User: The target is a bacterial DUF433 domain-containing protein.

Target sequence: MSSENLLSRITIDPNICSGKPCIKGHRIWVSLILDLLAAGETMEEILSAYPNISREDILACIAYGAEIARDSYVELPLSGTREEAIT

Starting antibody Fv, numbered sequentially along each chain: VH: EVQLVESGGGLVKPGGSLRLSCAASGFTISDHIMHWVRQTPEKRLEWVATILRYSPRSYFPDSVKGRFTISRDNAKNSLYLQMNSLRAEDTAVYYCARLGYDEELDLPVGMAVWGQGTTVTVSS VL: DIVMTQTPLSLSVTPGQPASISCKSSQRLFELNDLSPLNWYLQKPGQSPQLLIYYASYRASGVPDRFSGSGSGTDFTLKISRVEAEDVGVYYCMQWSVKPYTFGGGTKVEIK

Backbone model:
Amino acid sequence: MSSENLLSRITIDPNICSGKPCIKGHRIWVSLILDLLAAGETMEEILSAYPNISREDILACIAYGAEIARDSYVELPLSGTREEAIT
Amino acid sequence: EVQLVESGGGLVKPGGSLRLSCAASGFTISDHIMHWVRQTPEKRLEWVATILRYSPRSYFPDSVKGRFTISRDNAKNSLYLQMNSLRAEDTAVYYCARLGYDEELDLPVGMAVWGQGTTVTVSS
Amino acid sequence: DIVMTQTPLSLSVTPGQPASISCKSSQRLFELNDLSPLNWYLQKPGQSPQLLIYYASYRASGVPDRFSGSGSGTDFTLKISRVEAEDVGVYYCMQWSVKPYTFGGGTKVEIK
């Protein structure tokens, strides 16, 4: 299944998630899912704790994160000097 | 109407085994993440097991890993804790608990429903 | 493992007076939708623990509004605005942001 189909599962609605990217039809932030995965939670654990979302919804969060990573960066410490992050 | 009732506690010697049961009523146990939590004589609460919904996948702290297993029997709507190689520090009241969910937040809320507990005493 | 430290260890309160219980985690709790997975439980004498507060500040169903919770990061507080006789028991905080899930040592609340 293409990443375009996965990304269609993500929505931005100022009235539901305060404008944050979230899973369509839910109040679950993309960042929540990504943070759970980064903390070592498995897809099975997430699906068990969040009974109303699907495997494809989790994959959609990952696809969204990958898309953002292509277009931005995170400030990292530099040896010897520090530069301010630019967006 | 939602209830959890533990049973199977008792006196056992170190190195022994015991199986605890938790009978669920008012809900289907396989639809929920379930936990075991124990309370020591010093009144400390310790998480000891989790089992995922619709799955045998389970998790344990290092203190009991390899000695305890958690399972369910969906036909009996019951949760089990098998405890092997028991030690004095396993003496506690054992509770089963159900993960709760807040439909408005669309988030789990931790251990929301608790049983009455069953007492396990490990002594020589 | 995240260590949860509660203070005070015990509290003797005149009925009708406020009470405040502190819970401090050894590291910042991982947040879910900007909510800290920090719960408060009350264990009344002879009973099992019951959920009072989840995500630091949300009251569980049936919990009176004299109970309120606050905090984020590492510092969390449970307040009882007017202590009643039925509030006697041991209060526990619990973090469930990472395994192993861990409880505070408890705060015993008594009526003087």

All structures and binding effects here are predictions from computer-modelled interfaces, not measurements.

What does heavy-chain D106->N in CDR-H3 do?

Model: This candidate is predicted to bind more weakly than the starting design, our reference. Asparagine keeps the hydrogen bond to target H26 and adds one to N52, but loses aspartate's bond to the R27 backbone. Heavy-chain E104 also loses its backbone bond to target R27, suggesting that the hold on this loop matters.

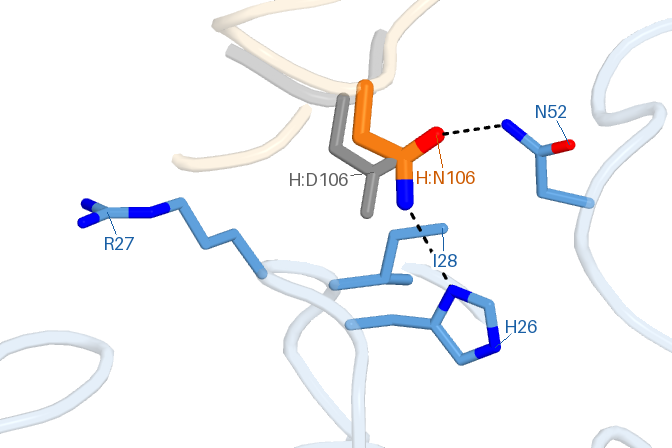
Heavy-chain D106->N, with the old side chain gray, the new one orange, and target H26, R27, I28 and N52 blue. These views use one predicted model apiece and draw its polar contacts as dashes; a bond that most other predictions lack is treated as absent in the text.

User: What about heavy-chain D106->Y together with light-chain N33->Y in CDR-L1?

Model: The pair is predicted to bind more weakly than the reference. Heavy-chain Y106 rests against target H26, R27 and I28 without aspartate's hydrogen bonds. Light-chain Y33 still bonds to the target backbone at W29, but no longer at R27. Either replacement could be responsible.

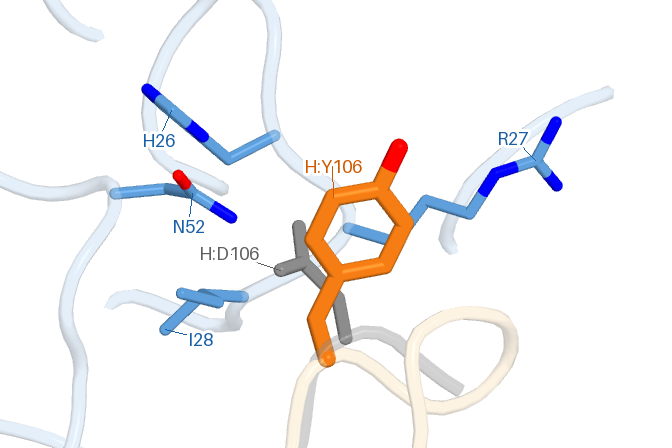
Heavy-chain D106->Y beside target H26, R27, I28 and N52.

User: How does heavy-chain S55->R in CDR-H2 fare?

Model: Weaker binding is predicted. Serine hydrogen-bonds to target E44, whereas arginine finds no stable partner despite its complementary charge. Heavy-chain R53 also loses its backbone bond to target S48, so the longer side chain may fit poorly against this helix.

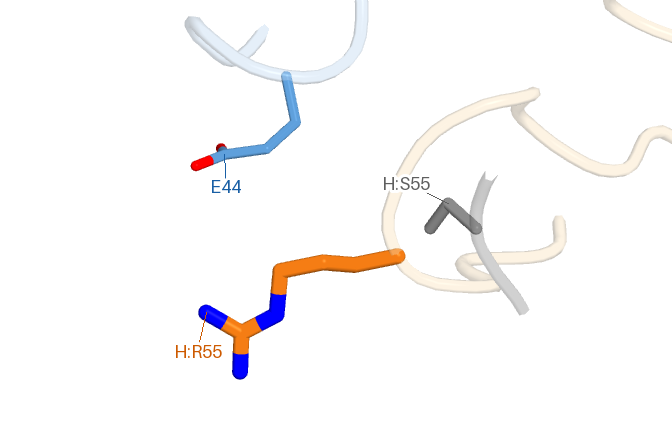
Heavy-chain S55->R beside target E44.

User: And heavy-chain L99->Y in CDR-H3?

Model: Predicted binding is about the same, so the reference stays. Leucine lies against target A49, while tyrosine makes no lasting contact. That nonpolar contact apparently contributes little.

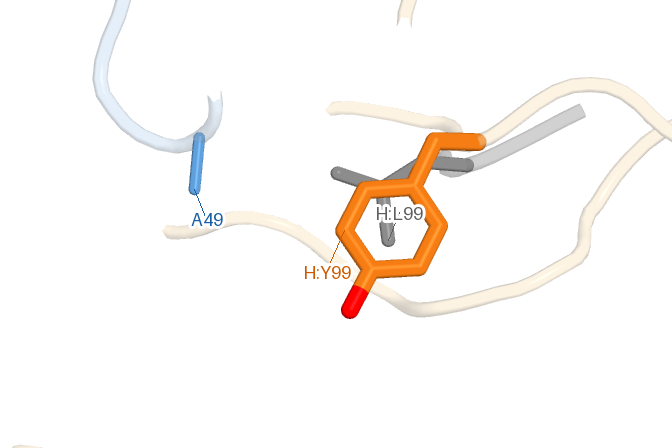
Heavy-chain L99->Y with target A49.

User: What happens with heavy-chain Y59->K in CDR-H2?

Model: This candidate is predicted to bind about as tightly as the reference and is not kept. Lysine preserves tyrosine's contact with target E45 and adds a salt bridge, while light-chain K99 gains one to target E41. The cost of taking these charges out of water may offset their attraction.

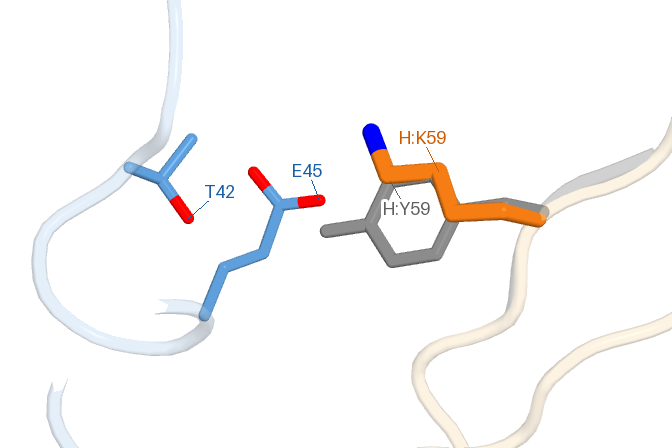
Heavy-chain Y59->K near target T42 and E45.

User: And light-chain K99->R in CDR-L3?

Model: The binding prediction hardly moves, and lysine stays. Both side chains form a salt bridge with target E45, so either positive group seems to serve.

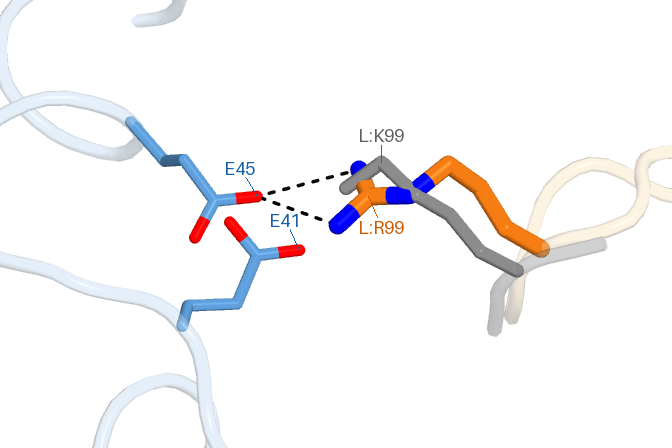
Light-chain K99->R near target E41 and E45.

User: What does light-chain N33->F do?

Model: It is predicted to bind far more weakly. Asparagine hydrogen-bonds to the target backbone at R27 and W29; phenylalanine, with no polar group, only leans on W29. Heavy-chain E104 and D106 lose their bonds to target R27 too, suggesting that this position supports a network spanning both antibody chains.

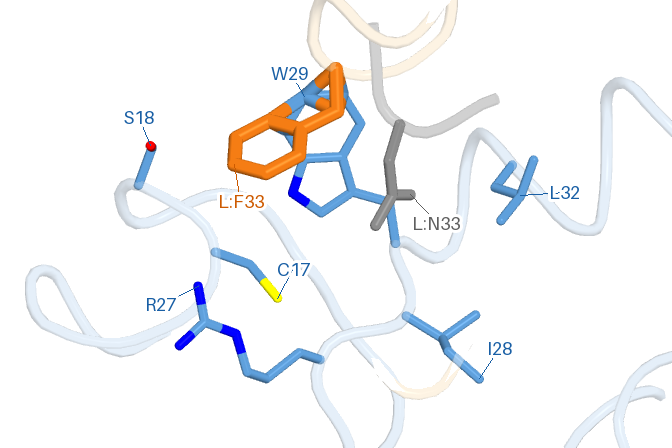
Light-chain N33->F among target residues including R27, I28, W29 and L32.

User: How about heavy-chain Y59->N?

Model: Essentially unchanged binding is predicted, and the reference stands. Asparagine swaps tyrosine's packing against target E45 for a hydrogen bond, and light-chain K99 again pairs with target E41. The position appears to tolerate quite different ways of meeting E45.

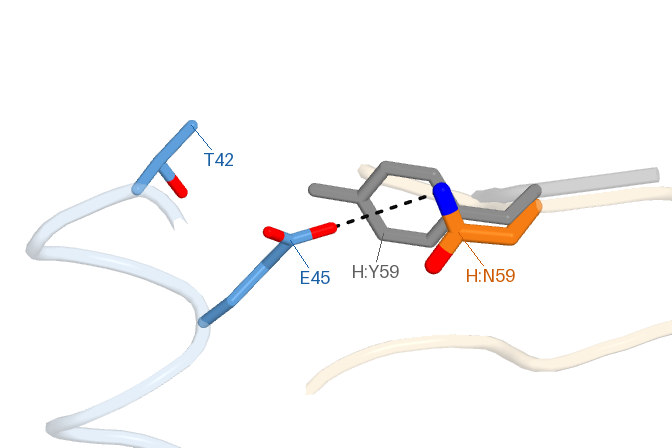
Heavy-chain Y59->N near target T42 and E45.

User: And heavy-chain P108->L in CDR-H3?

Model: This candidate is predicted to bind much more weakly. Proline sits against target Y50, but the leucine complex cannot be modelled reliably, so its contacts are unknown. Proline's rigid ring may help hold the loop in shape.

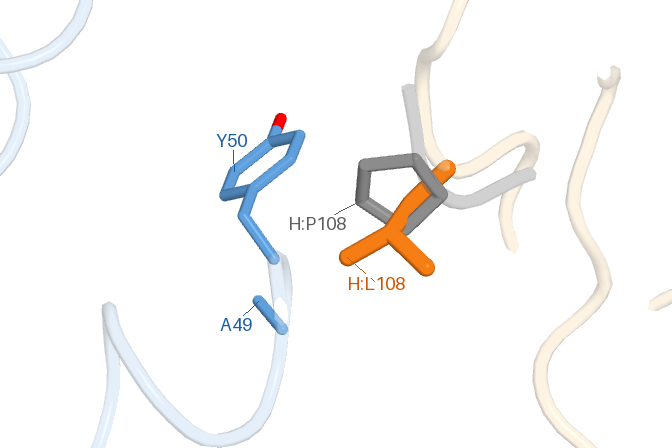
Heavy-chain P108->L with target A49 and Y50.

User: What about light-chain F30->R in CDR-L1?

Model: It is predicted to bind more tightly and becomes the reference. Phenylalanine lies against target D35, L36 and A39, while arginine only grazes D35 and A39. The contacts do not explain the gain, though a positive charge near acidic D35 might help.

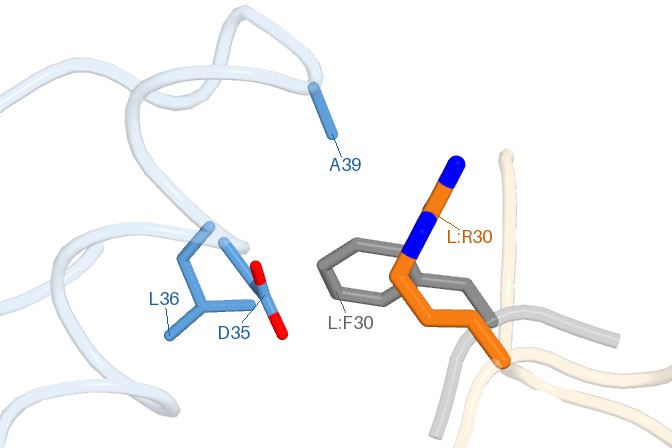
Light-chain F30->R beside target D35, L36 and A39.

User: On that reference, what does light-chain N33->Q do?

Model: Tighter binding is predicted, so this replacement is carried forward too. Glutamine keeps both backbone bonds, to target R27 and W29, and also reaches I28. Heavy-chain E103 gains a hydrogen bond to target N52, although light-chain L32 loses touch with target L36. The longer amide plausibly improves the fit while preserving bonds that the aromatic replacements partly or wholly give up.

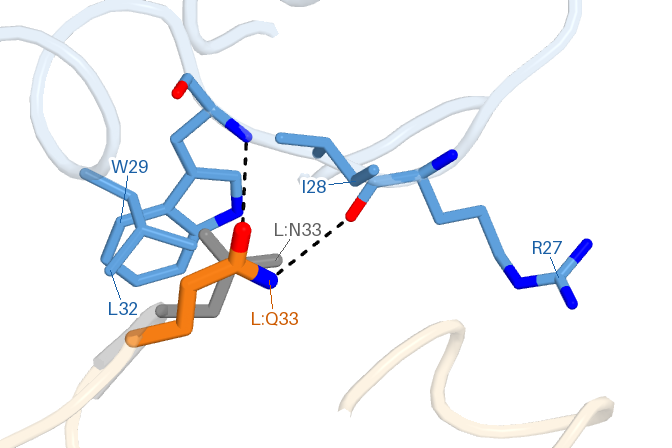
Light-chain N33->Q beside target R27, I28, W29 and L32.

User: And light-chain V98->R in CDR-L3?

Model: Predicted binding stays level, leaving the reference as it is. Neither valine nor arginine makes a persistent contact with the target.

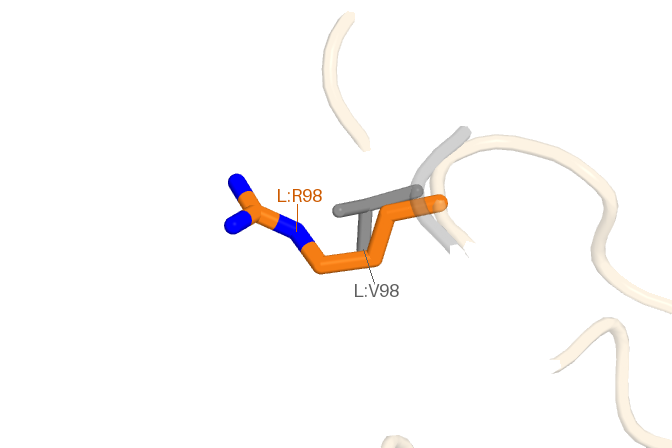
Light-chain V98->R, with no target residue close enough to show.

User: What if heavy-chain L99->Q is combined with light-chain V98->R?

Model: This candidate is predicted to bind more tightly, and both replacements enter the reference. Glutamine only brushes target A49, where leucine rests before the change, and heavy-chain P108 now meets A49. Light-chain R98 still has no stable partner. Since it changes little alone, glutamine probably makes the difference, perhaps by letting CDR-H3 settle closer, though it might need the arginine alongside.

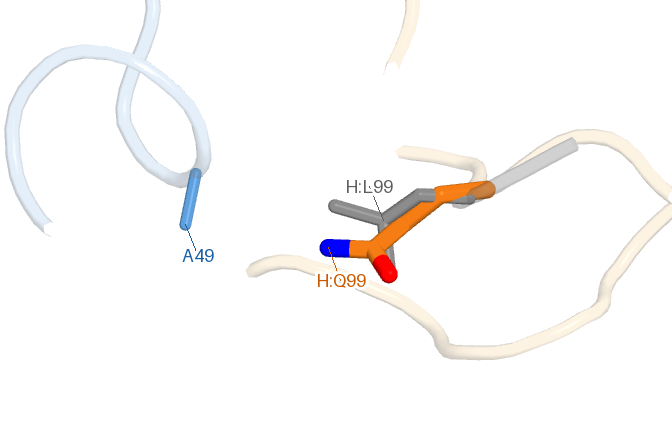
Heavy-chain L99->Q with target A49.

User: How do heavy-chain E103->D and D106->Y fare together in CDR-H3?

Model: The pair is predicted to bind far more weakly. The shorter aspartate loses glutamate's hydrogen bond to target N52, and tyrosine lies along target H26, R27 and I28 without the R27 backbone bond. Heavy-chain Y101 and P108 also lose contact with target Y50 and A49, respectively. The loop may shift, but the effect cannot be assigned to either replacement.

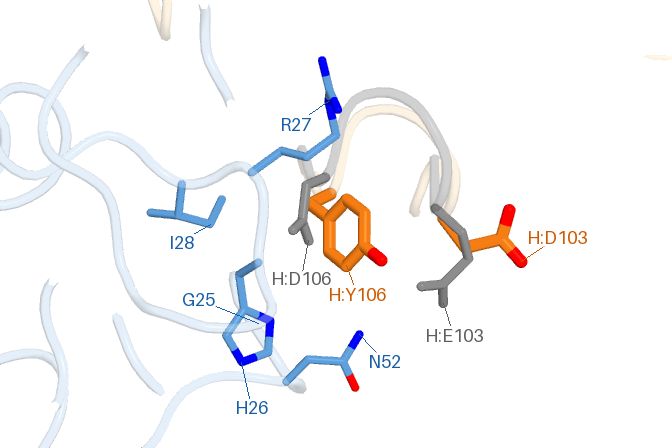
Heavy-chain E103->D and D106->Y near target G25, H26, R27, I28 and N52.

User: What about heavy-chain D106->G?

Model: Binding is predicted to weaken. Glycine gives up aspartate's bond to the target R27 backbone and only skims I28 and Y50. Losing the side chain probably removes an anchor and may loosen the loop.

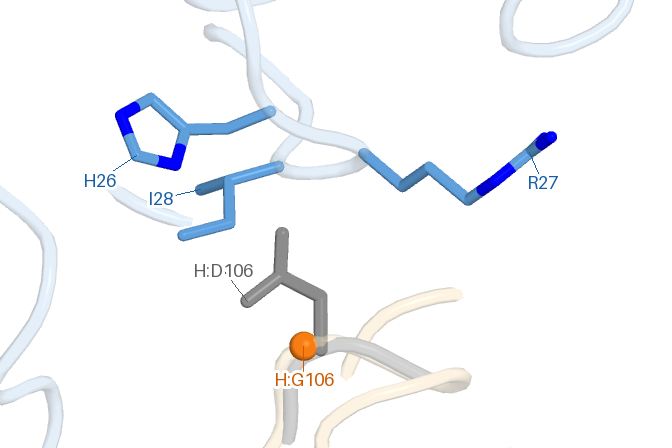
Heavy-chain D106->G beside target H26, R27 and I28.

User: And light-chain L32->E in CDR-L1?

Model: This candidate is predicted to bind more weakly, so leucine stays. Glutamate keeps the contact with target L32 and adds a hydrogen bond to target Y50, but placing a charge against this nonpolar patch likely costs more than the bond returns.

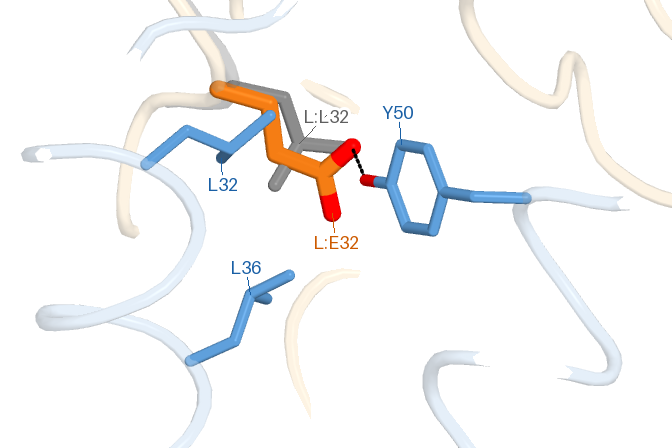
Light-chain L32->E near target L32, L36 and Y50.

User: Which design is best overall?

Model: It combines heavy-chain L99->Q with light-chain F30->R, N33->Q and V98->R, and is predicted to bind far more tightly than the start, with a confidently modelled interface.

Its sequence: VH: EVQLVESGGGLVKPGGSLRLSCAASGFTISDHIMHWVRQTPEKRLEWVATILRYSPRSYFPDSVKGRFTISRDNAKNSLYLQMNSLRAEDTAVYYCARQGYDEELDLPVGMAVWGQGTTVTVSS VL: DIVMTQTPLSLSVTPGQPASISCKSSQRLRELQDLSPLNWYLQKPGQSPQLLIYYASYRASGVPDRFSGSGSGTDFTLKISRVEAEDVGVYYCMQWSRKPYTFGGGTKVEIK

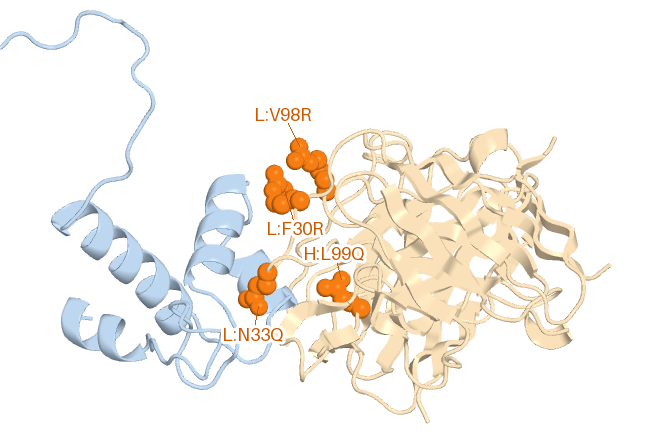
The final complex, with the target pale blue, the antibody pale orange, and side chains that differ from the start as orange spheres.

User: What does this target want from a binder?

Model: The predictions favor polar side chains that hydrogen-bond to the target loop backbone at R27 and W29: aspartate at heavy-chain 106 and an amide, preferably glutamine, at light-chain 33. They also favor heavy-chain P108 against target A49 and Y50, small polar heavy-chain S55 at target E44, and nonpolar light-chain L32 against target L32. Heavy-chain E103 reaches target N52, though its separate value is untested.

Where contact is light, arginine is preferred to phenylalanine at light-chain 30, and glutamine to leucine at heavy-chain 99, at least alongside light-chain R98. Around target E45, heavy-chain 59 accepts tyrosine, lysine or asparagine, and light-chain 99 accepts lysine or arginine.

The predictions argue against trading the loop's hydrogen bonds for aromatic bulk, replacing the proline with leucine, putting a long side chain at heavy-chain 55, or bringing a negative charge onto the target's leucine patch.